# Mutational Analysis of a Nanobody Against a Vibrionaceae Phage Tail Protein

The surface that the nanobody covered on its target, a phage tail protein from Vibrionaceae, was made up of several beta strands and their neighbouring loops. It presented a mixture of aromatic, aliphatic, polar and charged side chains.

Target sequence: MEIFEIKLGNSIGPVKLGMTETEVNNVIGAPDCIYGHRHHFLDGLMVDFDNEGRVEFIEAAASELFSTTLLGFDVHRTLATNVLERIQLEGNYDHSDPELGYSYVFKELQLSFWRPTLPDLEEGERLYFQSVAIAAEGYFE

Starting nanobody sequence: EVQLVESGGGLVQTGDSLRLSCAASGSTSRINAMAWFRQAPGKQRELVARVDDAGSTYYADFAKVRFTISRDTAKQTVYLQMSSLRPEDTAVYYCAVGRGMLSYWGQGTQVTVSS

Structure prediction before any mutation:
Amino acid sequence: MEIFEIKLGNSIGPVKLGMTETEVNNVIGAPDCIYGHRHHFLDGLMVDFDNEGRVEFIEAAASELFSTTLLGFDVHRTLATNVLERIQLEGNYDHSDPELGYSYVFKELQLSFWRPTLPDLEEGERLYFQSVAIAAEGYFE
Amino acid sequence: EVQLVESGGGLVQTGDSLRLSCAASGSTSRINAMAWFRQAPGKQRELVARVDDAGSTYYADFAKVRFTISRDTAKQTVYLQMSSLRPEDTAVYYCAVGRGMLSYWGQGTQVTVSS
Repeated sequence: MEIFEIKLGNSIGPVKLGMTETEVNNVIGAPDCIYGHRHHFLDGLMVDFDNEGRVEFIEAAASELFSTTLLGFDVHRTLATNVLERIQLEGNYDHSDPELGYSYVFKELQLSFWRPTLPDLEEGERLYFQSVAIAAEGYFE
Repeated sequence: EVQLVESGGGLVQTGDSLRLSCAASGSTSRINAMAWFRQAPGKQRELVARVDDAGSTYYADFAKVRFTISRDTAKQTVYLQMSSLRPEDTAVYYCAVGRGMLSYWGQGTQVTVSS
């Protein structure tokens, strides 16, 4: 299983913010499919390009082909509450986010997490994030 | 800038069906996620269904059997087909879209299901 480390403000695994399409394809191969500006790779890695053809957003969903790590832990296999606790040592998430609970956006880190289910009191600590994303400066306003 | 207009809500009876529509306009070519949420009085807003640009869907447990999310790319429209409606489905239903993050939200459309 390949391990893709998140480097905040920079990259997920081999894909870096600011890369051209050709550069992305050179480091991870051709996309599985393309929808508009979004290229899909490896059954869970999604790369969006800006209007100048450069990577502005990288999203990693839970995948069986790779794991995604941040600060030494697997973001999809660590309880969401523990992920948030650790990341909050680095920055704060937007408490005014209308999707808060499903989404946690750390604007200062240009980092976001998402899950399809809100925790309830009985199950909250067992839920995992389905995706994590990083973005170019200014993407999360 | 993306603008969203929901429609299709209303007052219906238990067991009825409704189709909600959400028309998106503006800079929509970069939208890669679309969803319906609902909020009943006194409750948290909750996800009903989400669809991405590849057609993958997620549904809340209460929606899995009775509701279907879909999109019409040519019309820039996302739909929620709701069947077998129950009084507990009474809520304001919101359309939301975005790139990675659901940044754009409609004003909502009321669905009221009477017993």

Residues were numbered sequentially along each chain, not by an antibody scheme. In each trial, a script applied one or more mutations to the running best, initially the starting nanobody. All structures and binding effects were computed rather than measured, and are at most plausible estimates.

(1) The first trial made Y58M in CDR2. The starting nanobody could not be placed reliably on the target, so its tyrosine had no assignable partners. The mutation was expected to hurt binding and was discarded. Placement remained uncertain with methionine, leaving no structural explanation.

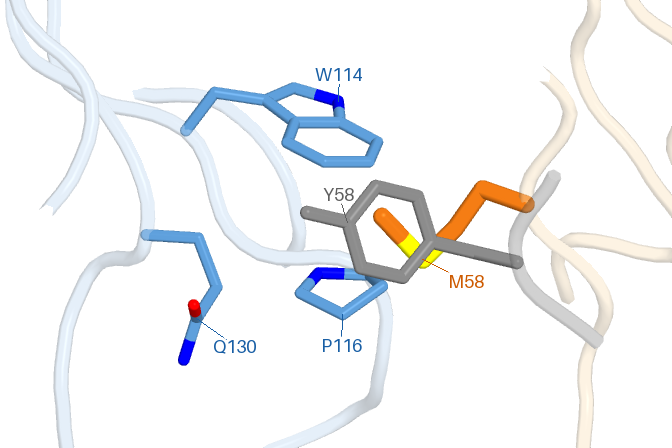
Y58M is shown near target W114, P116 and Q130, with the old side chain in gray, the new one in orange and target residues in blue. In every panel, a dashed line is a polar contact in that particular model; some don't hold up in repeat predictions, and the text doesn't count them.

(2) D53G/Y58A/R99P changed two CDR2 residues and one in CDR3, none with known contacts. Together they were expected to hurt, and the starting sequence was kept. This variant also lacked a dependable binding mode. Glycine and proline can both alter a loop's shape, but no single mutation could be blamed.

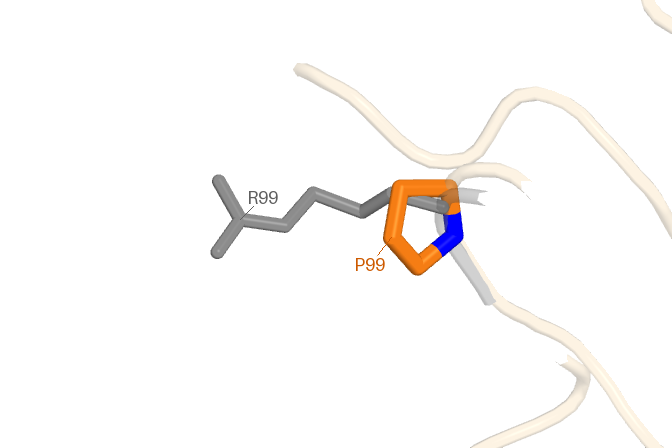
R99P is shown with the old binder laid onto the new pose and no target residue close enough to draw.

(3) D53G/R99K/L102V paired the same glycine substitution with two conservative CDR3 changes, again at residues whose partners were unknown. This combination was expected to hurt as well and was dropped. No trustworthy arrangement emerged from which to infer a cause.

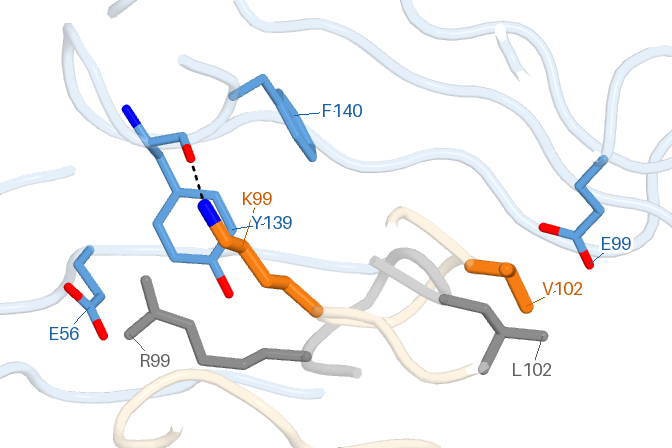
R99K and L102V are shown with target E56, E99, Y139 and F140.

(4) R50F replaced a CDR2 arginine, whose contacts were likewise undefined, with an aromatic ring. The exchange was expected to hurt, so the starting nanobody remained the running best. With the complex still unresolved, the reason was unclear.

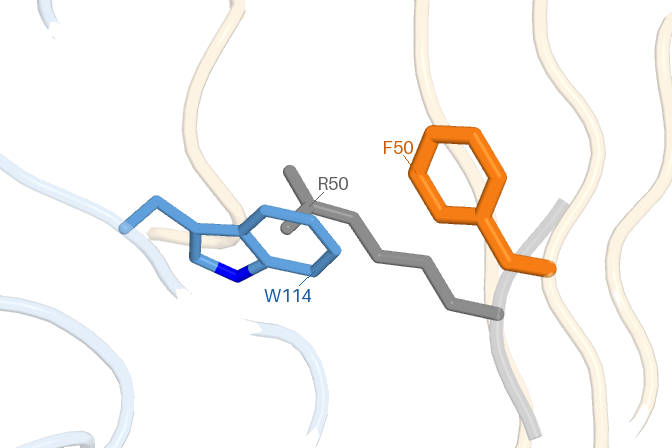
R50F is shown beside target W114.

(5) G98R put a long, positively charged side chain on a CDR3 glycine that had no established contacts. It was expected to help, and the variant became the running best. The nanobody now took up a credible position, in which its R98 formed a salt bridge with target E99 and a hydrogen bond to target S103. Pairing with this acidic target loop probably supplied an anchor that glycine could not.

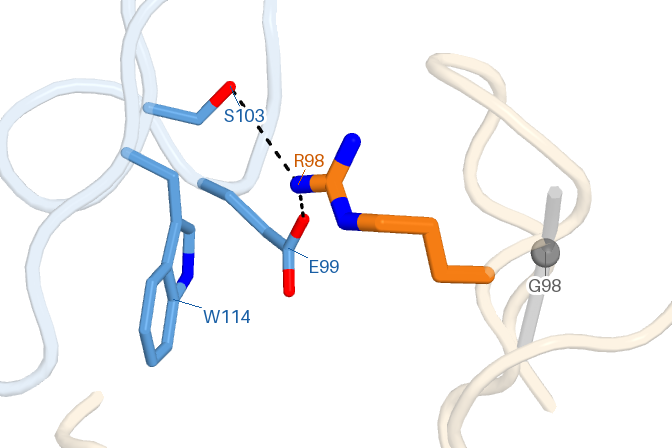
G98R is shown with target E99, S103 and W114.

(6) L102F enlarged a CDR3 leucine that rested against target F140. Binding was expected to stay about the same, and leucine was retained. The phenylalanine found no consistent partner, which suggested that the leucine's contact with F140 mattered little in this background.

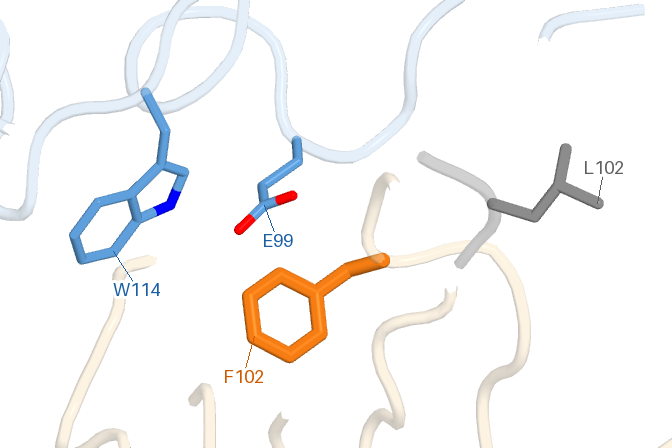
L102F is shown with target E99 and W114, the old binder laid onto the new pose.

(7) S103R replaced the binder's CDR3 serine, which was hydrogen-bonded to target E99. The mutation was expected to hurt and was not kept. The nanobody could no longer be positioned with confidence. Although arginine complements glutamate in charge, it may have been too long for a place where serine already reached its partner.

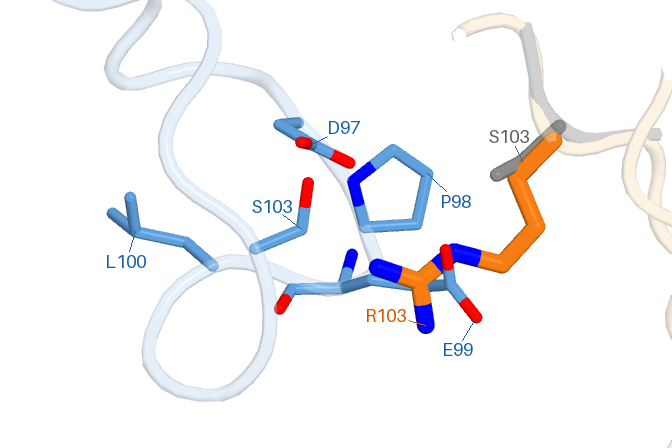
Binder S103R is shown with target D97, P98, E99, L100 and S103, the variant laid onto the earlier design's pose.

(8) In CDR1, N32H altered an asparagine that lay against target R38. Histidine was expected to help and was carried forward. It kept that contact, added packing against target D48 and F57, and formed a hydrogen bond to D48. Elsewhere, binder R30 lost a backbone hydrogen bond to target H37, and binder D53 left target R38. A compact ring able both to pack and to hydrogen-bond apparently outweighed those losses.

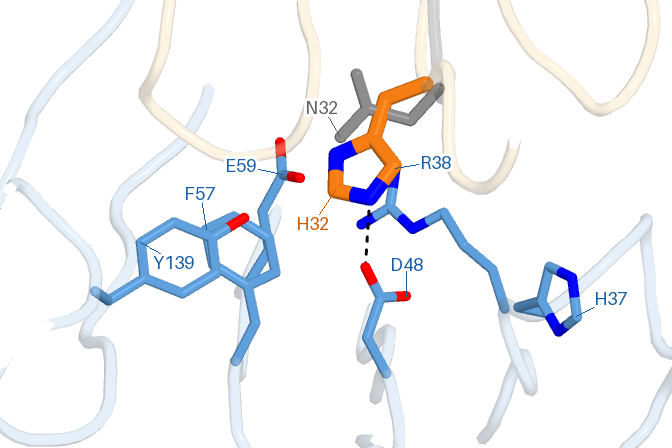
N32H is shown among target H37, R38, D48, F57, E59 and Y139.

(9) R50L/A54K/L102F changed three binder residues that touched target W114, Y35 and F140, respectively. The set was expected to help greatly, and all three entered the running best. The nanobody shifted on the target: its L50 stayed on W114, K54 lay across C33, Y35 and H40, and F102 met E99 and W114, with a backbone hydrogen bond to E99. Binder Q44 gained a hydrogen bond to the backbone of target L100, while binder M101 lost contact with target F57 and L111. Binder R98 moved its salt bridge from target E99 to E59, coming close to the like-charged target R38. Leucine plausibly suited the tryptophan face, and lysine's long chain could cover more surface than alanine, but the credit could not be divided.

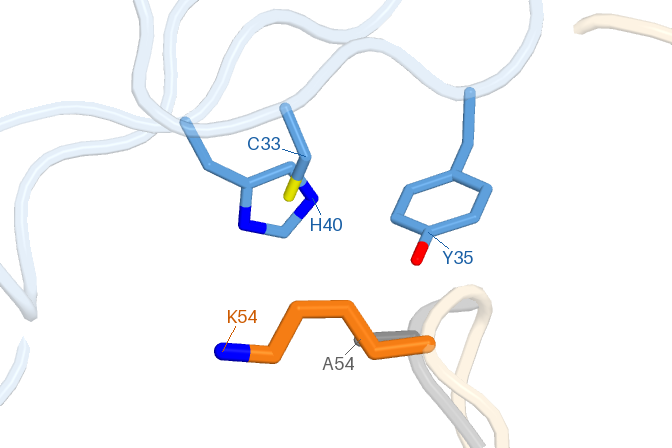
A54K is shown with target C33, Y35 and H40.

(10) R98L/F102R replaced the CDR3 arginine paired with target E59 and the phenylalanine lying on target E99 and W114. Expected to hurt severely, the pair was rejected. The model no longer settled on a reliable complex. Removing a salt bridge and an aromatic contact together may have unseated CDR3, even though the loop's net charge was unchanged.

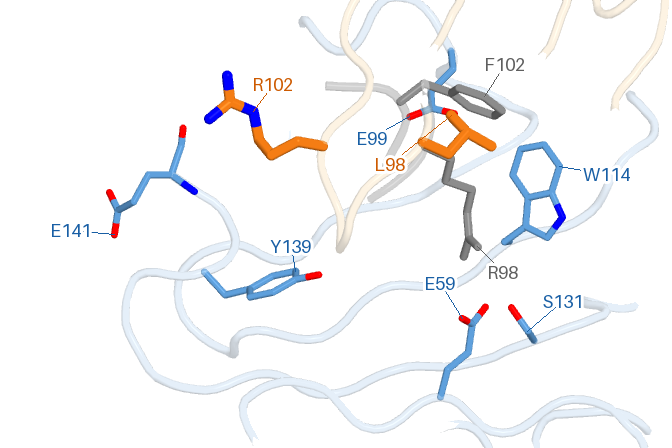
R98L and F102R are shown near target E59, E99, W114 and Y139, the variant laid onto the earlier design's pose.

(11) Y58H/V97M changed a CDR2 tyrosine resting on target P116 and a CDR3 valine with no persistent target contact. The two were expected to help and were adopted. Binder H58 still lay against P116, and M97 made no lasting contact either, so the mutated residues' contacts did not explain the gain. An indirect effect on CDR3 was possible, since in this design binder R98 paired with target E99 again and binder F102 lay against target Y139 and F140.

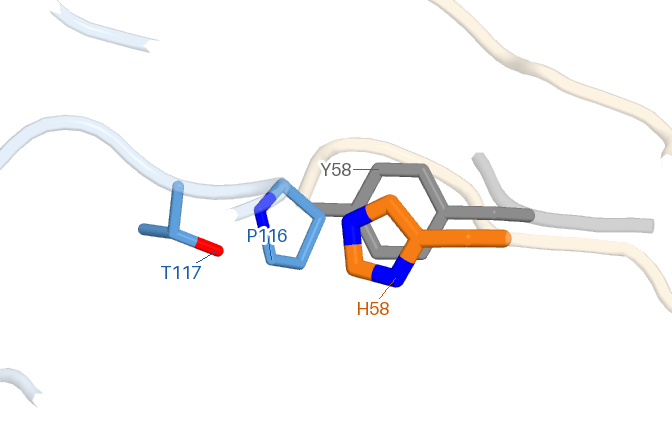
Y58H is shown beside target P116 and T117.

(12) H32W enlarged the CDR1 histidine that both packed against target R38 and hydrogen-bonded to it. Tryptophan was expected to hurt, and histidine stayed. The larger ring kept the packing but not the hydrogen bond. Binder R30 also lost its bond to the backbone of target F49, although binder R98 gained contact with target W114. The extra bulk probably disturbed the polar contacts of CDR1.

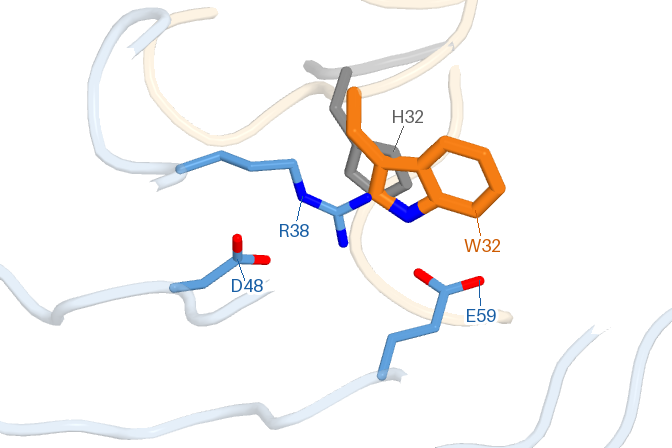
H32W is shown with target R38, D48 and E59.

(13) S29G/D53F altered a CDR1 serine that grazed target H37 and a CDR2 aspartate that lay on target Y35 while hydrogen-bonding to H40. These mutations were expected to hurt considerably and were discarded. Binder G29 formed a main-chain hydrogen bond with the backbone of H37, and F53 kept the Y35 contact without the bond to H40. Binder R30 lost its bond to target F49, and binder K54 withdrew from target C33. The lost polar contacts were a plausible cause, though added flexibility from glycine could have contributed.

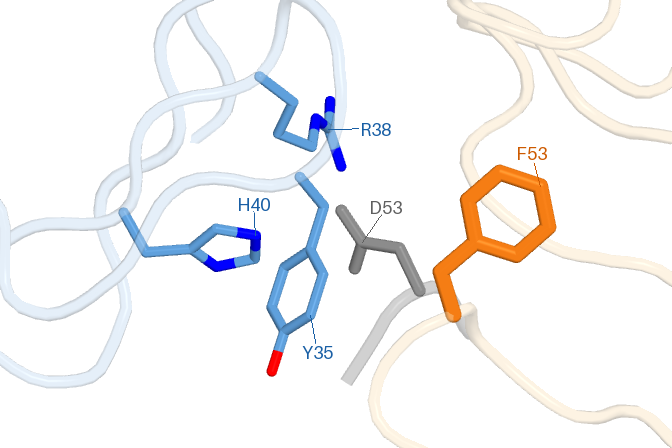
D53F is shown with target Y35, R38 and H40.

(14) L50D/S103I replaced the binder leucine on target W114 and the binder serine bonded to target E99. The combination was expected to hurt badly and was not retained. No dependable placement remained. Setting a carboxylate against a tryptophan face and removing a hydroxyl beside a glutamate could each have been costly, and the trial did not separate them.

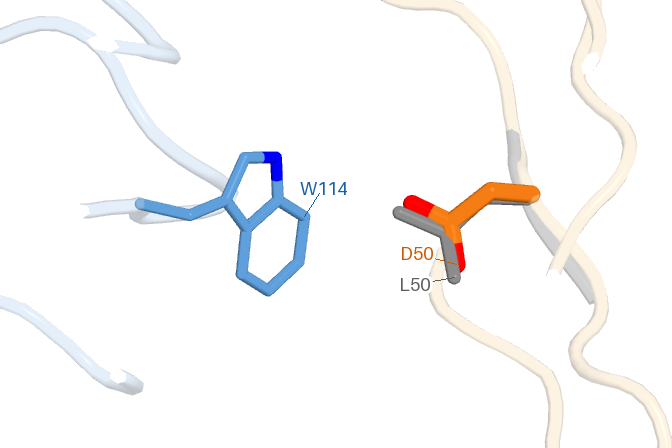
L50D is shown beside target W114, the variant laid onto the earlier design's pose.

(15) K54L/G100Y changed the CDR2 lysine spanning target C33, Y35 and H40, along with a CDR3 glycine that only brushed target F57 and Y139. The pair was expected to hurt substantially, leaving the running best unchanged. Binder L54 kept Y35 and H40 but not C33, while Y100 packed against target F57, V105, Y139 and F140. Binder R98 and M101 gained contacts with target W114 and D97, respectively, but binder R30 came away from target D50 and binder R99 lost its salt bridge to target E56. The tyrosine may have competed for the hydrophobic patch already occupied by binder M101, although the lysine's removal could also have been responsible.

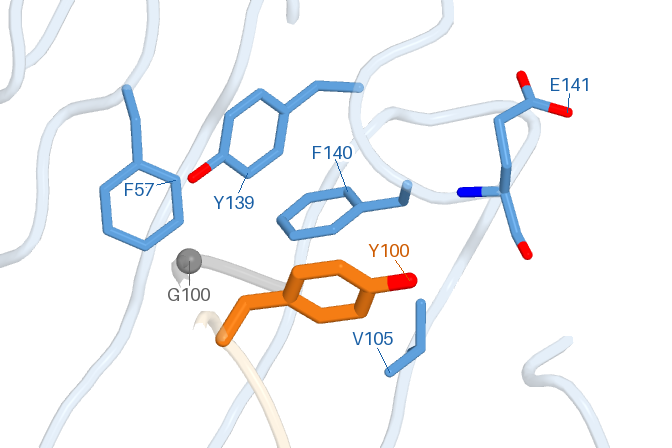
G100Y is shown among target F57, V105, Y139, F140 and E141.

(16) H32N/H58A/F102K removed three binder rings, the first engaged with target R38, the second with P116, and the third with Y139 and F140. This was expected to hurt greatly, and none of the mutations was kept. Binder N32 touched R38 without a hydrogen bond, A58 had no stable partner, and K102 scarcely reached Y139. New contacts from binder R98 to target W114, and from binder M101 to target E59 and W114, apparently could not offset losses spread over all three loops.

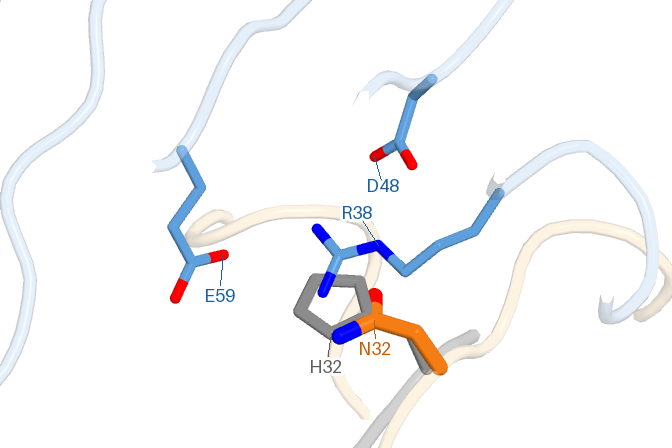
H32N is shown with target R38, D48 and E59.

(17) R98Y exchanged the CDR3 arginine that formed a salt bridge with target E99. The substitution was expected to hurt, so arginine was retained. The tyrosine lay against target W114 instead, while binder R45 gained contact with target P98 and binder R99 formed hydrogen bonds to target Y139. Because this mutation was made alone, it suggested that charge pairing was worth more here than aromatic packing.

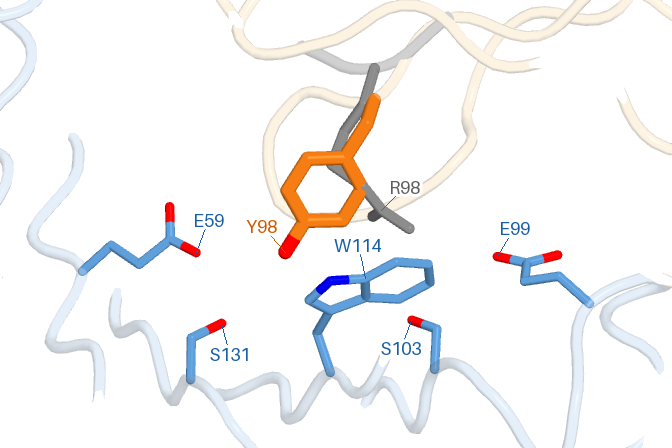
R98Y is shown with target E59, E99, S103, W114 and S131.

(18) S103H replaced the binder serine hydrogen-bonded to target E99. It was expected to make little difference, and the running best stood. Histidine held no regular contact with the target, so the serine's bond appeared dispensable in this background. The earlier setback with arginine may therefore have reflected its length or charge more than the loss of that bond.

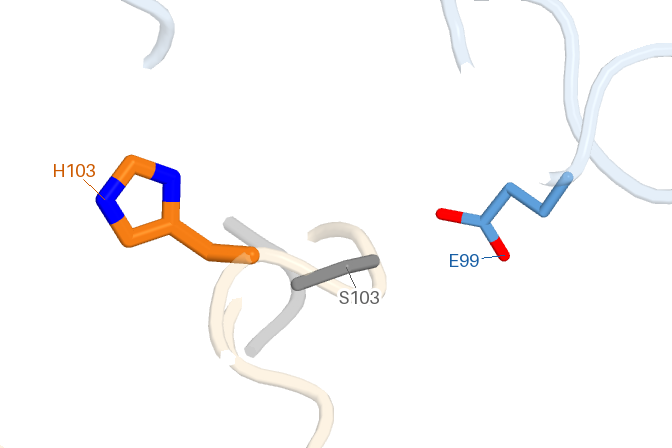
Binder S103H is shown beside target E99.

The best design overall came from trial 11 and carried N32H/R50L/A54K/Y58H/V97M/G98R/L102F. It was predicted to bind far better than the starting nanobody, and its interface was modelled with confidence.

Final nanobody sequence: EVQLVESGGGLVQTGDSLRLSCAASGSTSRIHAMAWFRQAPGKQRELVALVDDKGSTHYADFAKVRFTISRDTAKQTVYLQMSSLRPEDTAVYYCAMRRGMFSYWGQGTQVTVSS

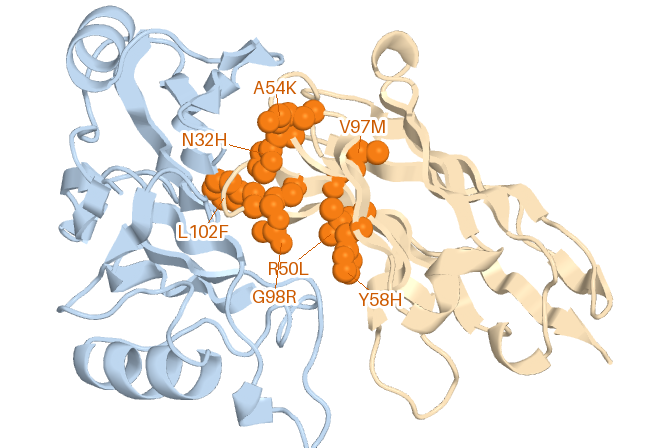
The whole final complex is shown with the target in pale blue, the binder in pale orange and the side chains that differ from the start as orange spheres.

Taken together, the predictions favoured a CDR3 that combined positive charge with hydrophobic packing. Arginine at binder position 98, paired with target E99, had the clearest support, outperforming both glycine and tyrosine in single mutations. Binder R99 paired with target E56, and binder M101 covered a largely hydrophobic patch including target F57, V105, L111, I134, Y139 and F140, although that methionine was never varied. Binder F102 lay on the last two of these, but showed no advantage when introduced alone. The untested framework residues F37, L47 and W105 added contacts around target P98, E99 and Y102.

In CDR1, the predictions favoured histidine at position 32, beside target R38, over asparagine or tryptophan, while binder R30 made polar contacts with target F49, N51 and E56. The preferred CDR2 had an aliphatic L50 on target W114, a hydrogen-bonding D53 and a long K54 at target Y35 and H40, and a compact H58 ring on target P116, all supported only by combined mutations. The predictions argued against tryptophan at binder position 32, loss of the charge at 98 and arginine at 103. Less directly, they discouraged an acid at 50, bulky aromatics at 53 or 100, and a positive charge at 102. Added packing was generally not expected to help when it came at the expense of the existing salt bridges.